A helix lined with glutamates poses an awkward chemical problem for a binder: its carboxylates are well solvated in water, and the leucine and tyrosines between them are hard to cover without also approaching those charges. Such a helix, with its neighboring loops, forms the site on the present target, a bacterial phosphotyrosine protein phosphatase I domain-containing protein.

The target sequence is: MNLLFICSQNKRRSLTAEKIFNGYNGHRAYSAGTESNSRIKVTPGLLKQADIIFCMEKKHVRRIREKYPDIVDGKKLICLNIHDDYEFMDRELQELLESYVYEYIS

The starting design, a helical minibinder of 84 residues, is: GMTMQQARGWFERMSGFMPRMLRKYVRDREQAERLQQRFNEIYRQFQQVAERYAGDEEEGRRHAQPVLNQLFALLRQANAAAQQ

Structure prediction before any mutation:
Amino acid sequence: MNLLFICSQNKRRSLTAEKIFNGYNGHRAYSAGTESNSRIKVTPGLLKQADIIFCMEKKHVRRIREKYPDIVDGKKLICLNIHDDYEFMDRELQELLESYVYEYIS
Amino acid sequence: GMTMQQARGWFERMSGFMPRMLRKYVRDREQAERLQQRFNEIYRQFQQVAERYAGDEEEGRRHAQPVLNQLFALLRQANAAAQQ
Repeated sequence: MNLLFICSQNKRRSLTAEKIFNGYNGHRAYSAGTESNSRIKVTPGLLKQADIIFCMEKKHVRRIREKYPDIVDGKKLICLNIHDDYEFMDRELQELLESYVYEYIS
Repeated sequence: GMTMQQARGWFERMSGFMPRMLRKYVRDREQAERLQQRFNEIYRQFQQVAERYAGDEEEGRRHAQPVLNQLFALLRQANAAAQQ
């Protein structure tokens, strides 16, 4: 499956998720941010190719539903409720991501 | 699914994570204690499967899958409790 992880700036939370899940059980992981200063900004193409979309917070869910309703309406979308309290590859962040995500990709 | 080595590593990581997560995020102390005890039981069941089917990856994975499903359900419960 193609897994898309979304946070605000795609520098910490969603990039960590991409790094730890890419290649797990043959899945492809991608990440993007909702904000203009993001490492990689969300695009229609990234949303369309995703089989599951994981948003870190409810505000990310609302943002992509508002901006891309036709694409997102048909997608499986999971909100993880992981706040912006962690650095890139933080150990607790990795543990939270694993505890929430493995069910969908194992 | 997970290999037996992947599952063992994940259970080891979760065994350190669960008490920290429950202490930090779950306000109801009785609920946190019940969730922790349930995790300990699930982990014990996994260890029994891993011992019984040592050297037999196919049977090990087949018998471990129901135990992993219980862990997934427990993690959903713990995550929901953390949101309250």

All structures here are predictions, and every effect on binding is computed from the modelled interface rather than measured.

In the starting model, the binder's first helix places W10 against target E98 and Y102, and F17 against target E95 and L96. Binder R13, R20 and K24 form salt bridges with target E98, E95 and E92, respectively. On the binder's third helix, F72 rests on target Y102 and E103, L75 on target S99 and N79 on target Y100, while R76 pairs with target E103. Each candidate carries mutations made in the best binder so far, called the parent.

With M21->F/N79->R, computed binding goes up. Binder M21 has no stable partner, whereas the phenylalanine reaches target L96. Binder R79 keeps the asparagine's contact with target Y100 and adds a hydrogen bond to the backbone of target S99 and a salt bridge with target E103. A ring against a leucine and a cation beside a carboxylate are both plausible contributors, but this candidate cannot separate them. Both mutations are carried forward.

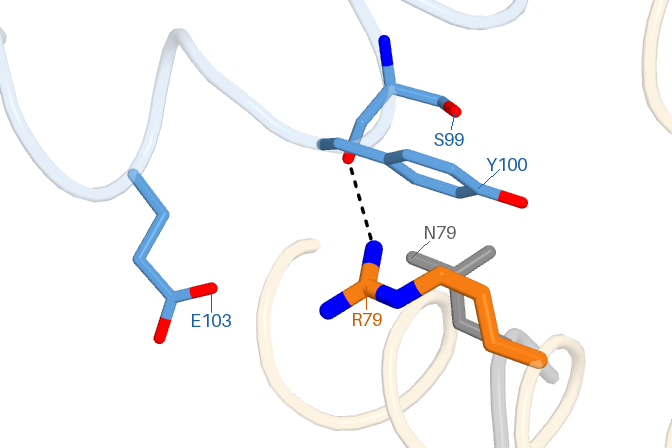
Binder N79->R beside target S99, Y100 and E103, with the old side chain in gray, the new one in orange and target residues in blue. Here and below, any dashes link polar atoms that lie close in one sampled model; the discussion ignores those that don't recur across predictions.

The pair W10->K/M14->N brings a large predicted loss. In the parent, binder W10 lies against target Y102, and binder M14 only grazes target E95, E98 and S99. With both made polar, the binder can no longer be placed reliably. Losing nonpolar surface from the first helix probably costs more than a lysine can recover from nearby glutamates, and the parent is kept.

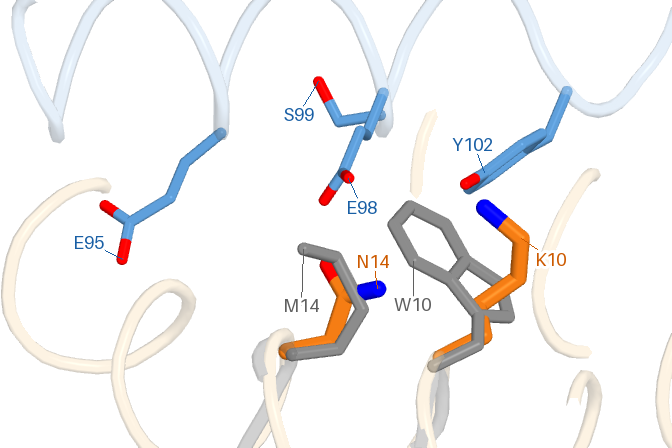
W10->K/M14->N superimposed on the parent's pose, with target E95, E98, S99 and Y102.

At the binder's N-terminus, G1->Y/M2->R is computed to be unfavorable. The tyrosine, like the glycine, only brushes the target. Binder M2 lies on target Y102, but the arginine turns to target N25 and hydrogen-bonds to its backbone. Binder Q6 also gains a hydrogen bond to that asparagine, and binder K24 settles against target E92. These additions may be worth less than the methionine's cover of an aromatic ring, and neither mutation is retained.

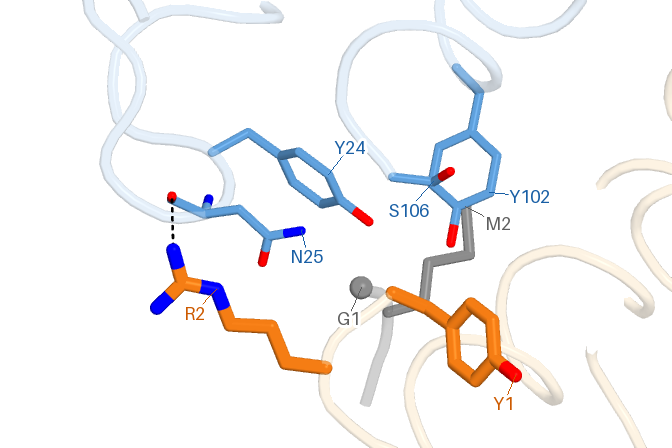
G1->Y/M2->R near target Y24, N25, Y102 and S106.

For W10->K/R20->H, the predicted effect is strongly negative. The mutations remove the indole that meets target Y102 and the arginine that pairs with target E95, and no credible complex emerges. Histidine, shorter and mostly neutral, is unlikely to maintain that salt bridge. The lysine at binder position 10 is common to two large losses, which casts suspicion on it, although it is not tested alone.

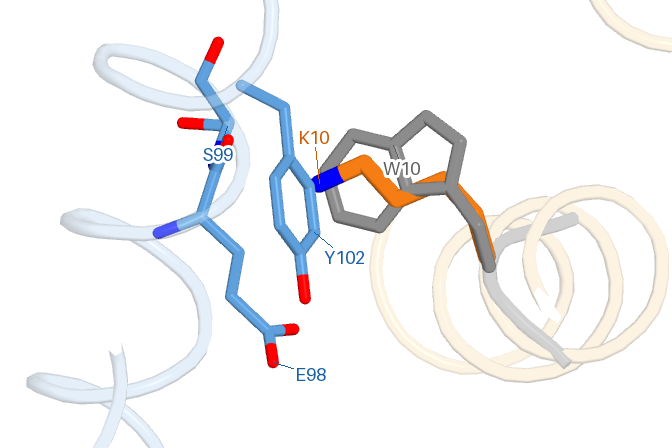
W10->K overlaid on the parent's pose, with target E98, S99 and Y102.

G1->P leaves computed binding about the same. Glycine and proline both make only glancing contact with target N25 and S106, so a stiffer residue at the tip of the chain seems to have little to act on. The parent keeps its glycine.

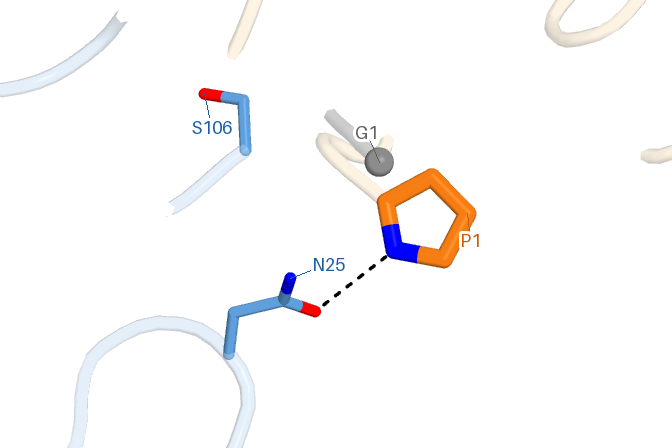
G1->P next to target N25 and S106.

Computed binding goes down sharply with F21->M/L75->R. The parent sets binder F21 on target L96 and binder L75 on target S99, while the candidate has no dependable bound arrangement. Because methionine at position 21 is compatible with a complex in the starting design, the arginine is the likelier cause. A long, charged side chain may not fit where leucine sits against the target helix.

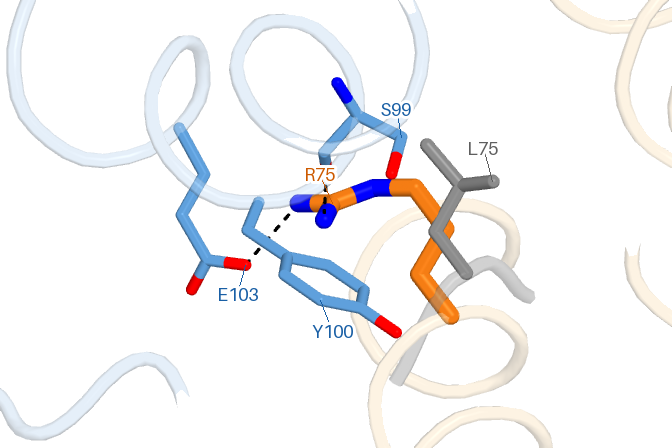
L75->R with target S99, Y100 and E103.

Q6->I/F17->W gives a predicted loss. The isoleucine packs against target Y24, which the glutamine scarcely reaches, and the tryptophan meets target E95, L96 and S99 just as the phenylalanine does. The contacts therefore do not explain the result. The larger ring may fit less comfortably, but either mutation could be responsible, and both are dropped.

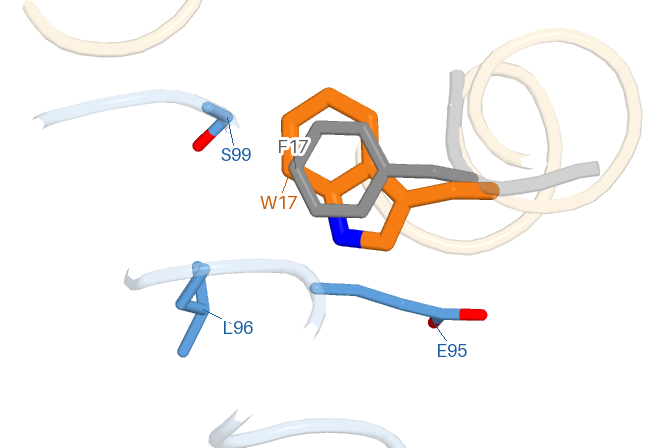
F17->W against target E95, L96 and S99.

The single mutation M14->Q is computed to be unfavorable. Methionine lightly touches target E95, E98 and S99; glutamine skims only E95 and S99, and neighboring binder F17 loses its packing on that serine. A residue with little direct contact can evidently still matter, perhaps because its nonpolar side chain helps to seat the ring one helical turn away.

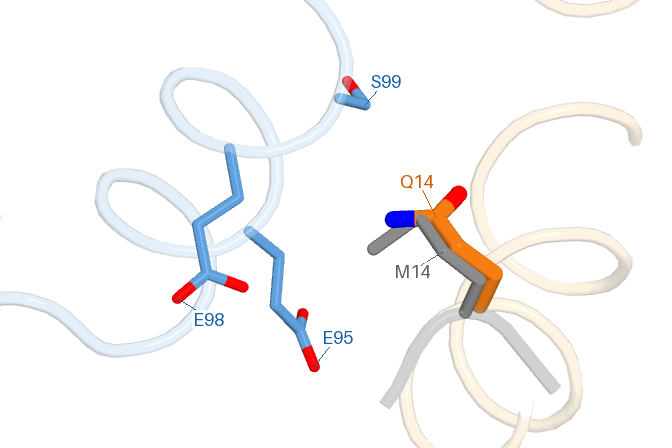
M14->Q near target E95, E98 and S99.

With R76->K, computed binding goes down. Both side chains form a salt bridge with target E103, but only arginine also packs against it. Since the charge is unchanged, the difference probably lies in the broad, flat guanidinium group, which offers a surface that lysine's amine lacks.

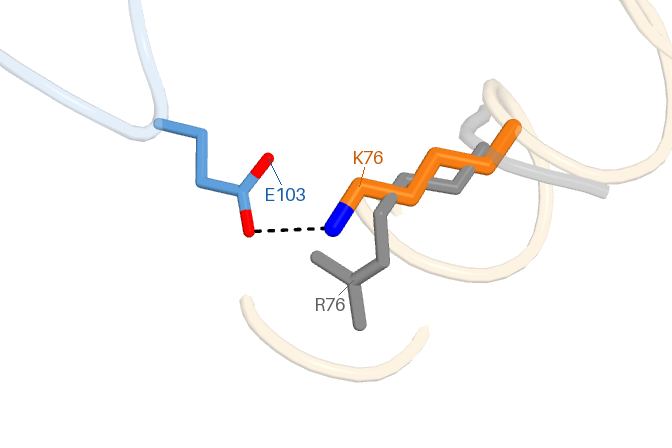
R76->K beside target E103.

F17->D has a strongly negative predicted effect. The phenylalanine spans target E95, L96 and S99, and with aspartate in its place the modelled binder finds no well-defined position. The likely penalty is twofold: the target leucine loses a hydrophobic partner, and a carboxylate arrives next to a target glutamate.

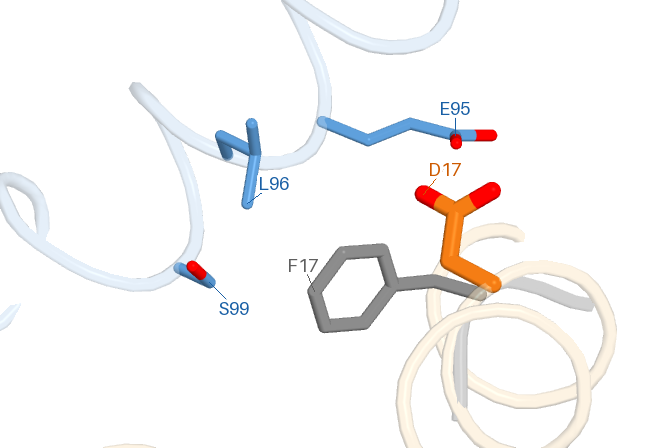
F17->D placed on the parent's pose, with target E95, L96 and S99.

A large predicted loss follows R79->L. Leucine still lies against target Y100, but it can form neither the hydrogen bond to the backbone of target S99 nor the salt bridge with target E103. Binder F17 also slips off that serine. Contact with the tyrosine alone thus appears insufficient, which suggests that the arginine's polar end does much of the work.

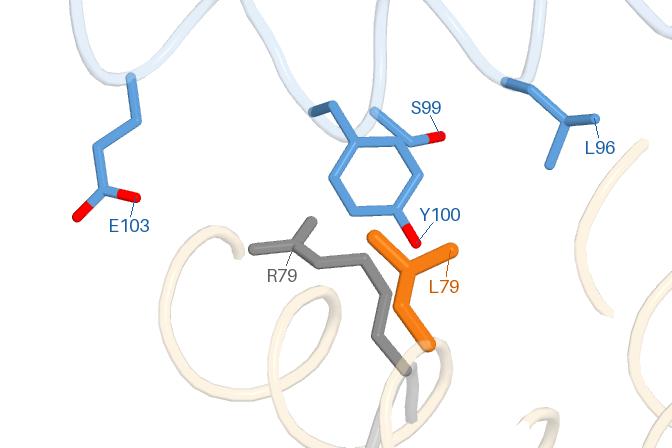
R79->L among target L96, S99, Y100 and E103.

W10->F/F46->Y produces a large predicted gain. Where the parent's tryptophan packs against target Y102, the phenylalanine engages both Y102 and E98, and binder Q6 now rests on target Y24. The smaller ring may let this end of the helix sit more snugly. Position 46, on the binder's second helix, has no persistent target contact before or after, but an indirect effect through the fold cannot be excluded. The credit belongs to the pair, and this candidate becomes the parent.

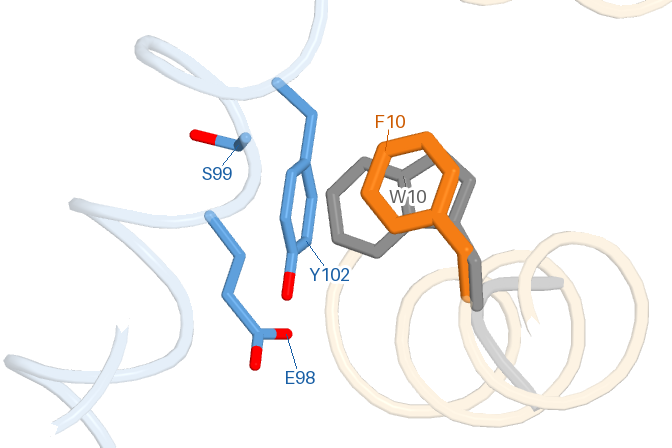
W10->F with target E98, S99 and Y102.

F21->Y is computed to be favorable. Both rings lie on target L96, and no new contact accounts for the improvement. One possibility is that the hydroxyl suits a partly solvated edge of the interface while the ring continues to cover the leucine. The tyrosine is carried forward.

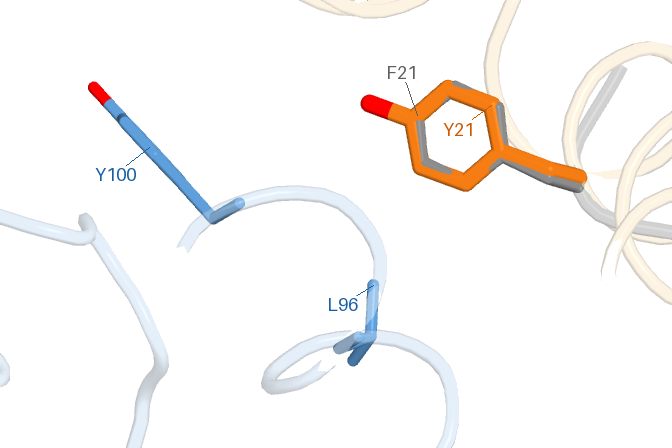
F21->Y beside target L96 and Y100.

For G1->N/R79->Q, computed binding goes down steeply. In the current parent, the backbone of binder G1 hydrogen-bonds to target N25, a residue that the asparagine merely grazes. Binder R79 here shows no salt bridge with target E103 but still bonds to the backbone of target S99. Glutamine stays on target Y100 and bonds instead to the backbone of target L80. The result agrees with a preference for arginine at position 79, although the terminal mutation may share the blame.

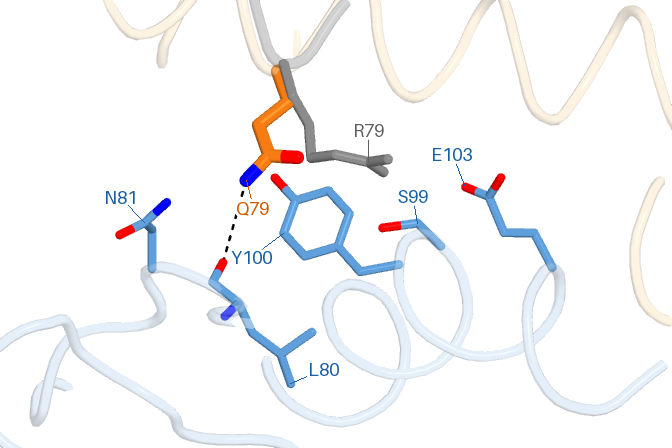
R79->Q with target L80, N81, S99, Y100 and E103.

The predicted effect of R13->M/R79->K is negative. Methionine packs against target E95 and E98 but gives up the salt bridge to the latter. Lysine remains on target Y100 while its hydrogen bonding moves from the backbone of target S99 to that of target C79 and L80. Elsewhere, binder F10 takes over from binder F17 on target S99, and binder Y21 gains a hydrogen bond to target Y100. The new contacts apparently do not make up for what one or both arginines provide, and the parent stands.

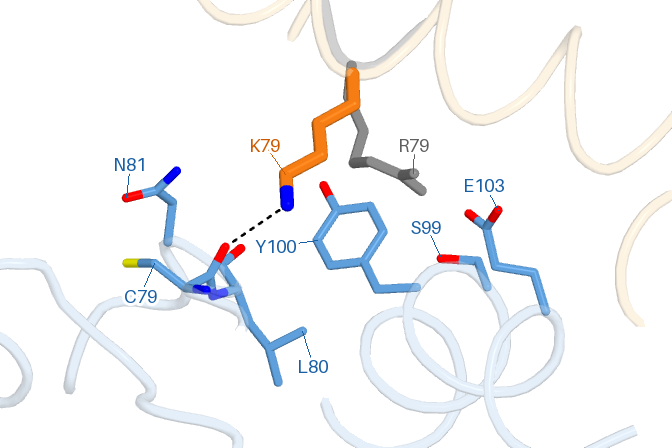
R79->K with target C79, L80, N81, S99, Y100 and E103.

Y25->H is computed to be roughly neutral. The tyrosine's hydrogen bond to target E92 disappears and the histidine finds no lasting partner, while binder M14 gains packing on target E95. Either this peripheral bond contributes little or the new packing offsets its loss. The parent retains the tyrosine.

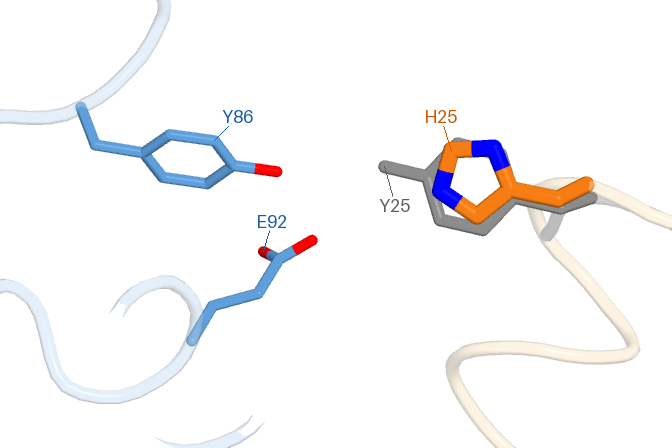
Y25->H near target Y86 and E92.

The best design overall therefore carries W10->F/M21->Y/F46->Y/N79->R. It shows a large predicted gain over the starting binder, and its interface is modelled with confidence.

Its sequence is: GMTMQQARGFFERMSGFMPRYLRKYVRDREQAERLQQRFNEIYRQYQQVAERYAGDEEEGRRHAQPVLNQLFALLRQARAAAQQ

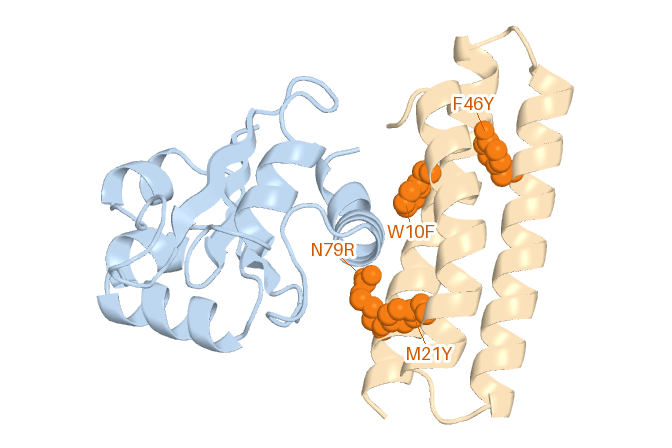
The whole final complex, with the target in pale blue, the binder in pale orange and side chains that differ from the start as orange spheres.

Against this target, the predictions favor a row of aromatic side chains on the binder's first helix: phenylalanine at position 10 over target E98 and Y102, phenylalanine at 17 over target E95, L96 and S99, and tyrosine at 21 over target L96. Greater size is no evident advantage, since designs with tryptophan at 10 or 17 fare less well, though each comparison includes a second mutation, and binder F10 is supported only together with Y46. Methionine is preferred to glutamine at binder position 14, and binder M2, F72 and L75 complete the nonpolar surface.

Around this surface, the predictions favor arginines that pack as well as make polar bonds: binder R76 on target E103, and binder R79 on target Y100 and the backbone of target S99. The salt bridges from binder R13 and R20 to target E98 and E95 also seem worth keeping, on evidence from paired mutations, whereas binder positions 1 and 25 tolerate proline and histidine, respectively. The models disfavor an acid at binder position 17, leucine at 79 and lysine at 76, and probably also a positive charge in place of the nonpolar side chains at 10 and 75, however acidic the target helix may be.